The target is a ferritin-like diiron domain-containing protein from Franconibacter, possibly a single domain of it. Its binding site is a largely helical surface with an adjoining loop, where hydrophobic side chains lie among charged ones.

Target sequence: MPTREIFQKLNAQVNREFNASHLYLRLSDWCTEHNLNGAATFLRNQAKNNVTQMMSLFDYMKQEGADPIIGATPVSACDCRSLEELFLRTLEDLKQRSASLSDLTLLAKDCHDDATCRVLESLAASHAENRQFLQALLEEVRAASREGVPLADTDRGFLNLVNYEHHSSV

The starting design is a 66-residue minibinder that meets this site with its first two helices.

Starting sequence: GEEAAKRLFLRLAEAYKEARNPDVAELLLRKMHEVQGLVAAGRPPTAEEAERMLRERLARAEEVGR

Predicted starting complex, target first:
């Protein structure tokens, strides 16, 4: 049974994951407006992944007798000026969510809450996978810029990556 | 009110978990954020508005899922 402090931090993590999905949707809309359909598709998929992870925590809290509260989230303006800045923004968001998740995991371990630890470790593995994808995409953007590769060609590569990922999940 | 918004959010979240079509999942996800945006603006939907919003999304989900 999670302690009250663990439930409070689980609820905070639920909201962090939900807020991330909003950020990803806004960034995908920015990409669509700039004719970057590959990046837009990737970001929409990431937004869905964020909500799926939020729901895993949400359902766990309900299973353990809590009633999660989804709070009101301030909406900040998207002021990205480039695809590089966009991916840097997503990596910073993920860093912050992973840091809070790590702190929560340490608390659950200190409390000997094994069931909570297993749920949090599953989310941490998802964060690590997401970080690898975002870092790879950021490097592709940077390499393309250094080599003078047109942005449309780089974006087409993202679309191919998303299509490959979709097929391989079956 | 806020209670109606909470119930709407939970219904949308459950539909999201059941969605197998990625376009349906995205519609539901965007509605979940719309609901929370109304709450953040101090304008949570009334119970009637919540039921209408839910019915609209579920009807679209069934249409797309066919």
């Amino acid at each position: 049974m999670p302690t009250r402090e663990i439930f409070q931090k689980l609820n905070a993590q639920v909201n962090r994951e939900f807020n991330a999905s909003h950020l990803y949707l806004r960034l995908s809309d920015w990409c669509t407006e700039h004719n970057l359909n590959g990046a837009a598709t990737f970001l929409r998929n990431q937004a869905k992944n964020n909500v799926t992870q939020m729901m895993s925590l949400f359902d766990y809290m309900k299973q353990e007798g809590a009633d999660p509260i989804i709070g009101a989230t301030p909406v900040s303006a998207c002021d990205c000026r480039s695809l590089e800045e966009l991916f840097l923004r997503t990596l910073e968001d993920l860093k912050q969510r992973s840091a809070s998740l790590s702190d929560l995991t340490l608390l659950a371990k200190d409390c000997h809450d094994d069931a909570t630890c297993r749920v949090l470790e599953s989310l941490a593995a998802s964060h690590a996978e997401n970080r690898q994808f975002l870092q790879a995409l950021l490097e592709e953007v940077r390499a393309a810029s250094r080599e003078g590769v047109p942005l449309a060609d780089t974006d087409r590569g993202f679309l191919n990556l998303v299509n490959y990922e979709h097929h391989s999940s079956v | 009110g806020e209670e109606a918004a909470k119930r709407l959010f939970l219904r949308l979240a459950e539909a999201y978990k059941e969605a197998r079509n990625p376009d349906v999942a995205e519609l539901l996800l965007r509605k979940m954020h719309e609901v929370q945006g109304l709450v953040a603006a101090g304008r949570p939907p009334t119970a009637e508005e919540a039921e209408r919003m839910l019915r609209e999304r579920l009807a679209r989900a069934e249409e797309v899922g066919r």

All structures and changes in binding described here are computed, and none has been confirmed by measurement. Each step modifies the baseline, the best design so far, and is compared with it.

## Step 1: F9R+Q36V

Following F9R+Q36V, the binder is predicted to bind more weakly. Arg9 hydrogen-bonds to the backbone of target Ile70 but gives up the packing of Phe9 against target Phe18. Val36 still touches Phe18, yet loses the hold of Gln36 on the target loop at Ile70 and Gly71. Either swap could be responsible.

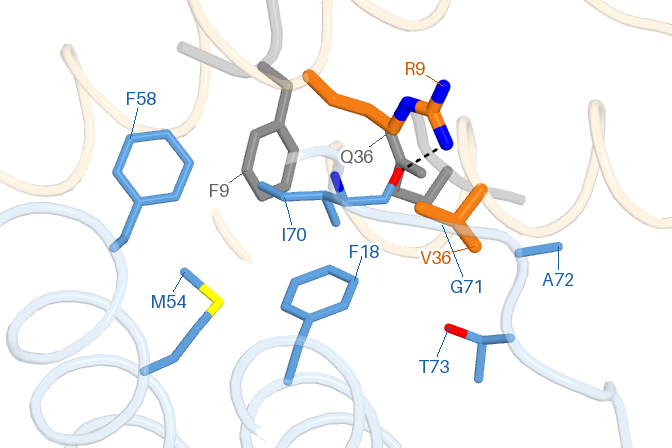
F9R+Q36V near target Phe18, Ile70 and Gly71, with old side chains gray, new ones orange and target residues blue. The close-ups each come from a single predicted structure, whose polar contacts are dashed; only those that persist from model to model count as bonds in the text.

## Step 2: F9Y

F9Y is a predicted loser for binding. Tyr9, in the first helix, keeps target Phe18 and Ile70 and adds Phe58, while binder Gln36 loses its hydrogen bond to Ile70. The new hydroxyl may be costly because it finds no partner in this hydrophobic patch.

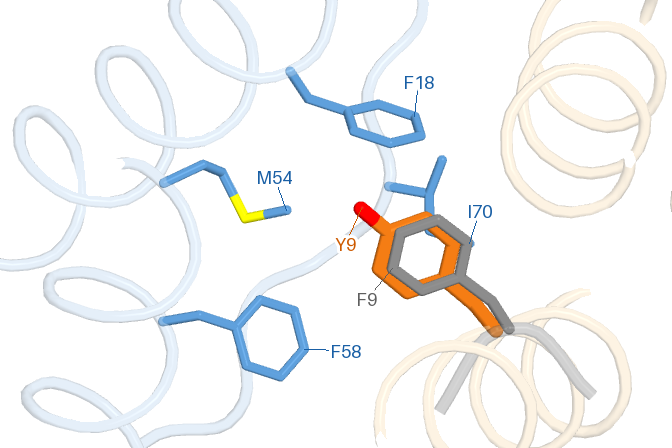
F9Y beside target Phe18, Phe58 and Ile70.

## Step 3: E14V

E14V yields a looser binder in the model. Neither glutamate nor valine makes steady target contact from this first-helix position. Some contacts lapse elsewhere, including the hydrogen bond from binder Tyr16 to target Thr52, but nothing local explains the result.

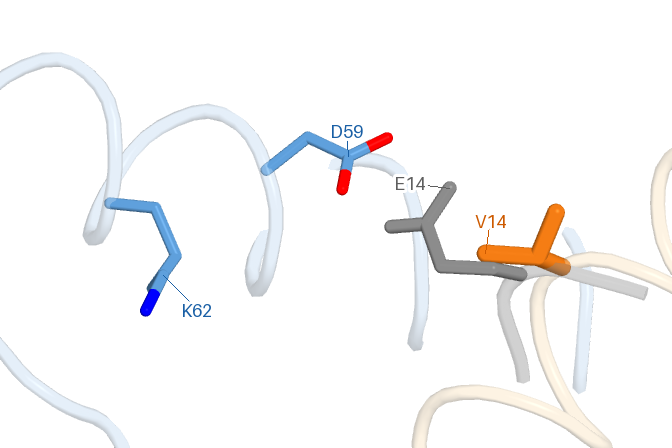
E14V with target Asp59 and Lys62.

## Step 4: F9W

With F9W, the binder is expected to stick about as well as before. Tryptophan retains target Phe18 and Ile70 and extends to Met54 and Phe58, so the patch appears to accommodate a larger ring. Losses elsewhere, such as the salt bridge from binder Lys6 to target Asp67, may offset the extra packing. The baseline keeps Phe9.

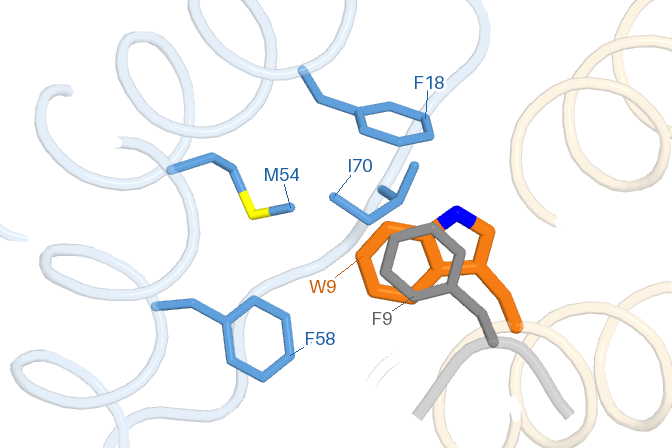
F9W among target Phe18, Met54, Phe58 and Ile70.

## Step 5: H33Q+A40M

The H33Q+A40M pair reduces predicted affinity. In the second helix, Gln33 packs against target Phe18 and His22 as histidine does, but lacks its hydrogen bonds to Ser21 and the His22 backbone. Met40 trades target Ala72 for Gly71 and Pro74. The missing bonds are a plausible cause, although the swaps cannot be separated.

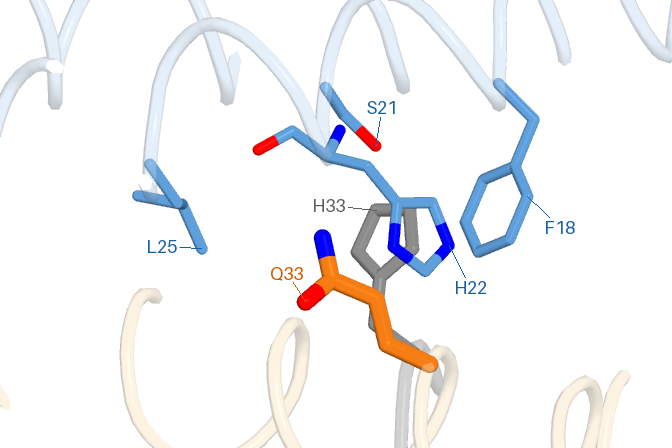
H33Q facing target Phe18, Ser21 and His22.

## Step 6: R30A

Following R30A, modelled binding is far weaker. Arg30, in the second helix, lies against target Leu25 and forms a salt bridge with target Asp29. Alanine does neither, and the binder shifts on the target. Arginine probably anchors this region by combining a long aliphatic stem with a charged tip.

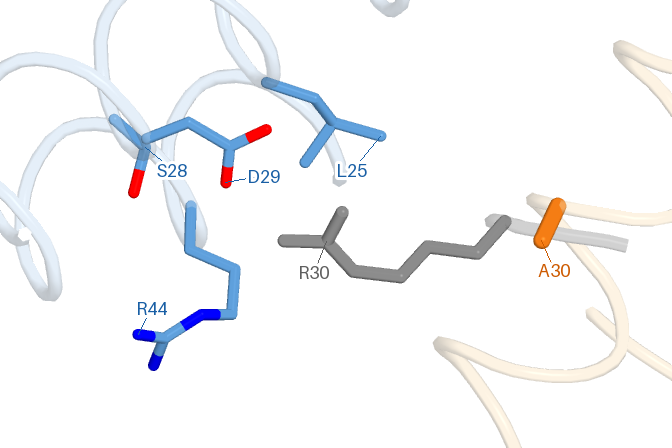
R30A opposite target Leu25 and Asp29.

## Step 7: Y16F

Y16F is a predicted winner and becomes the baseline. Tyr16, in the first helix, hydrogen-bonds to target Thr52 and the Lys48 backbone while touching Val51. Phe16 forgoes those bonds and packs against both Lys48 and Val51. The hydroxyl's bonds may not repay the cost of removing it from water, and the one to Thr52 repeatedly lapses in earlier variants.

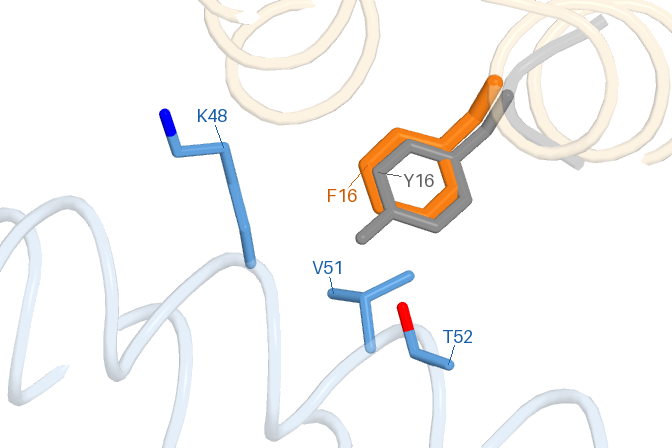
Y16F beside target Lys48, Val51 and Thr52.

## Step 8: E26Q+L29A

E26Q+L29A yields a much looser binder by prediction. Gln26 replaces the salt bridge to target Arg44 with a hydrogen bond to target Asp29. Binder Leu29 spans target Leu25, Ala47, Lys48 and Val51, whereas alanine only grazes Leu25. The binder moves, plausibly because its second helix loses a charge pair and a hydrophobic anchor together.

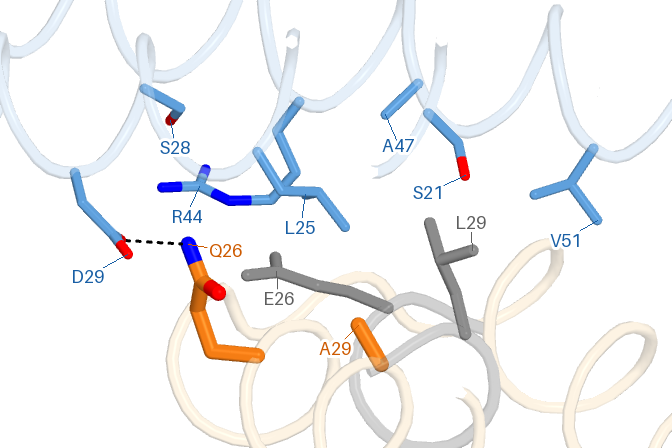
E26Q+L29A near target Leu25, Asp29, Arg44 and Val51.

## Step 9: F9M+H33I

F9M+H33I is expected to make the binder stick less tightly. Met9 keeps target Phe18 and Ile70 but not Met54, which Phe9 reaches in this baseline. Ile33 preserves packing against target Phe18 and His22, but its side chain cannot hydrogen-bond. Binder Gln36 and Ala40 also lose loop contacts, and the blame cannot be apportioned.

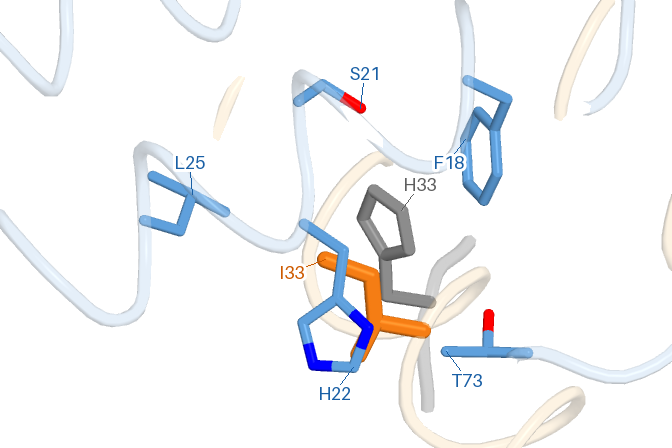
H33I beside target Phe18, Ser21 and His22.

## Step 10: A59R

The A59R swap is roughly neutral for predicted affinity and is not kept. The position lies in the binder's third helix, where neither residue makes steady contact with the target.

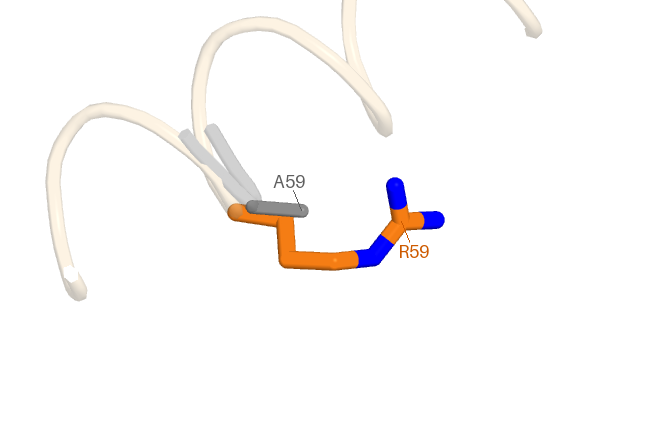
A59R, with no target residue near enough to draw.

## Step 11: F16W+H33A

Following F16W+H33A, computed binding is much weaker. Trp16 retains target Val51 but leaves Lys48 for Thr52 and Met55. Ala33 remains against target Phe18 and His22 without the histidine's hydrogen bonds. Since both change together, tryptophan alone cannot be judged.

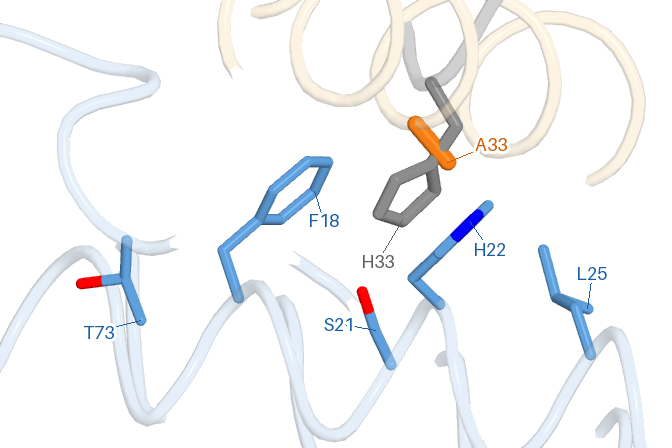
H33A facing target Phe18, Ser21 and His22.

## Step 12: F9H+P22L

F9H+P22L is a heavy loser for predicted binding. The more polar His9 leaves target Phe18, Met54 and Ile70 for Gly71 and Ala72. Binder Leu22 touches target Lys48 but lacks the backbone hydrogen bond made by Pro22. The binder repositions, and its Leu10 and Ala13 part from target Phe58 and Met55. Either swap might drive this rearrangement.

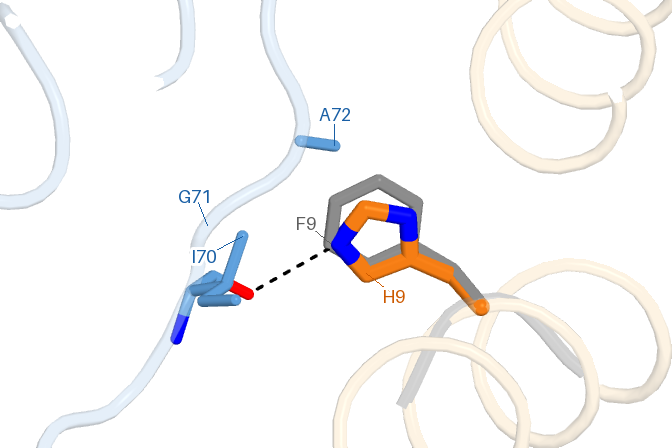
F9H near target Ile70, Gly71 and Ala72, with the old binder overlaid on the new pose.

## Step 13: K31D+Q36M

K31D+Q36M yields a tighter binder in the model, and both swaps enter the baseline. Position 31 has no steady target contact before or after. Met36 packs against target Phe18 and Ile70, as glutamine does, but makes no hydrogen bonds to the loop backbone. A flexible nonpolar chain may suit these neighbors better than an amide, although an indirect contribution from Asp31 remains possible.

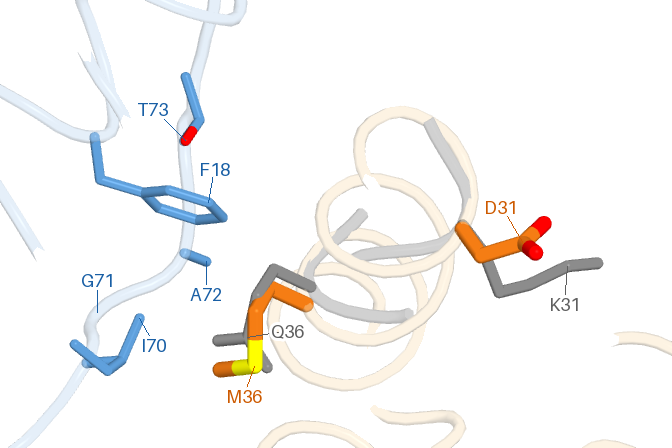
K31D+Q36M with target Phe18, Ile70 and Gly71.

## Step 14: F9M+M36Q

With F9M+M36Q, the binder is expected to stick far less tightly. Met9 contacts target Phe18 and Ile70, like the ring it replaces. The restored Gln36 hydrogen-bonds to the backbone of target Gly71 but loses Ile70. This fits a preference for methionine at 36, without proving it, since position 9 also changes.

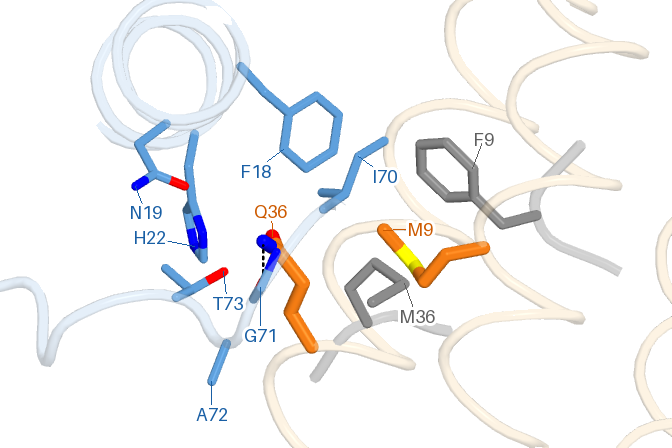
F9M+M36Q near target Phe18, Ile70 and Gly71.

## Step 15: H33L

The H33L swap sharply reduces predicted affinity. Leucine maintains packing against target Phe18 and His22 but loses the hydrogen bonds to Ser21 and the His22 backbone. This lone swap isolates the importance of His33. Glutamine, isoleucine and alanine lose the same bonds, suggesting that the site needs polar atoms positioned as the histidine ring holds them.

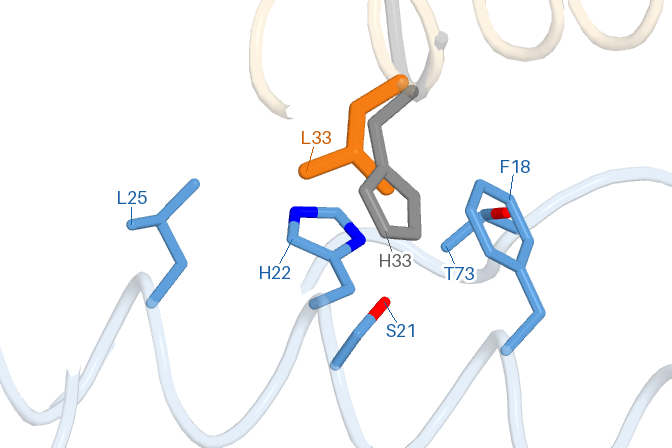
H33L against target Phe18, Ser21 and His22.

## Step 16: M32L+A40L

Following M32L+A40L, predicted binding is about as strong as before, and the baseline stands. Leu32 keeps target Phe18 but loses the methionine's contact with Val51, while Leu40 touches target Ala72 just as alanine does. The extra bulk finds no new partner.

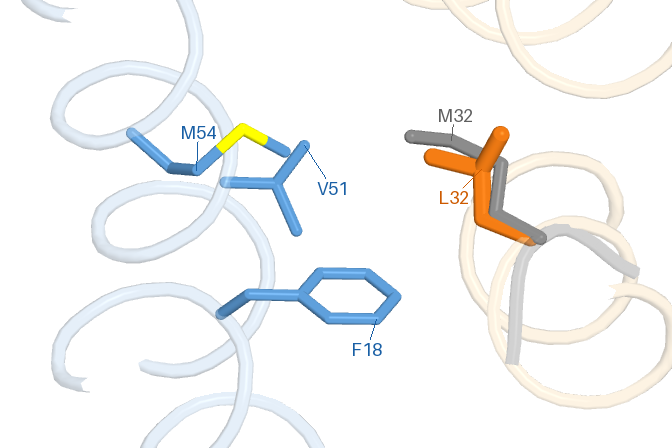
M32L near target Phe18, Val51 and Met54.

## What the target favors

The best design carries Y16F+K31D+Q36M. It is predicted to bind far better than the starting design, with a confidently modelled interface.

Final sequence: GEEAAKRLFLRLAEAFKEARNPDVAELLLRDMHEVMGLVAAGRPPTAEEAERMLRERLARAEEVGR

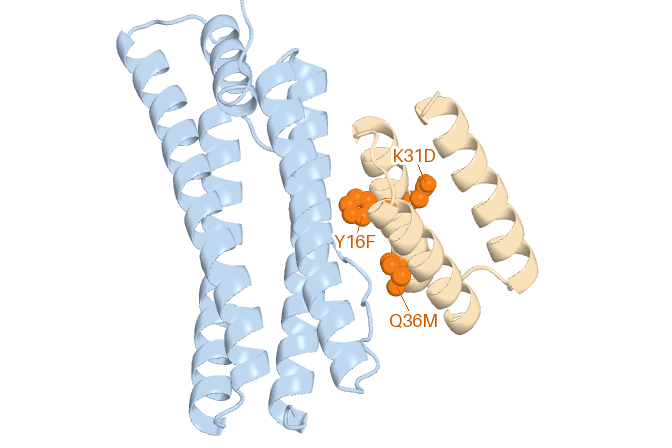
The final complex, with the target pale blue, the binder pale orange and side chains that differ from the start as orange spheres.

The predictions favor a hydrophobic center. Binder position 9 suits phenylalanine against target Phe18 and Ile70, with tryptophan tolerated, and position 36 probably prefers methionine on the same patch. Position 16 favors phenylalanine against target Lys48 and Val51. Binder Leu29 packs broadly nearby, while Leu10, Ala13 and Met32 complete the nonpolar surface.

Around this center, the predictions favor specific polar partners: binder His33 for target Ser21 and His22, and binder Arg30 for target Asp29. The salt bridges from binder Glu26 to target Arg44 and from binder Lys17 to target Asp59 also persist, though neither is tested alone.

The models argue against tyrosine at 9 or 16, replacing His33, shortening Arg30, and giving up Glu26 and Leu29 together. Hydrogen bonds appear valuable at 33 but dispensable at 16 and 36, so each must be weighed against the surface around it.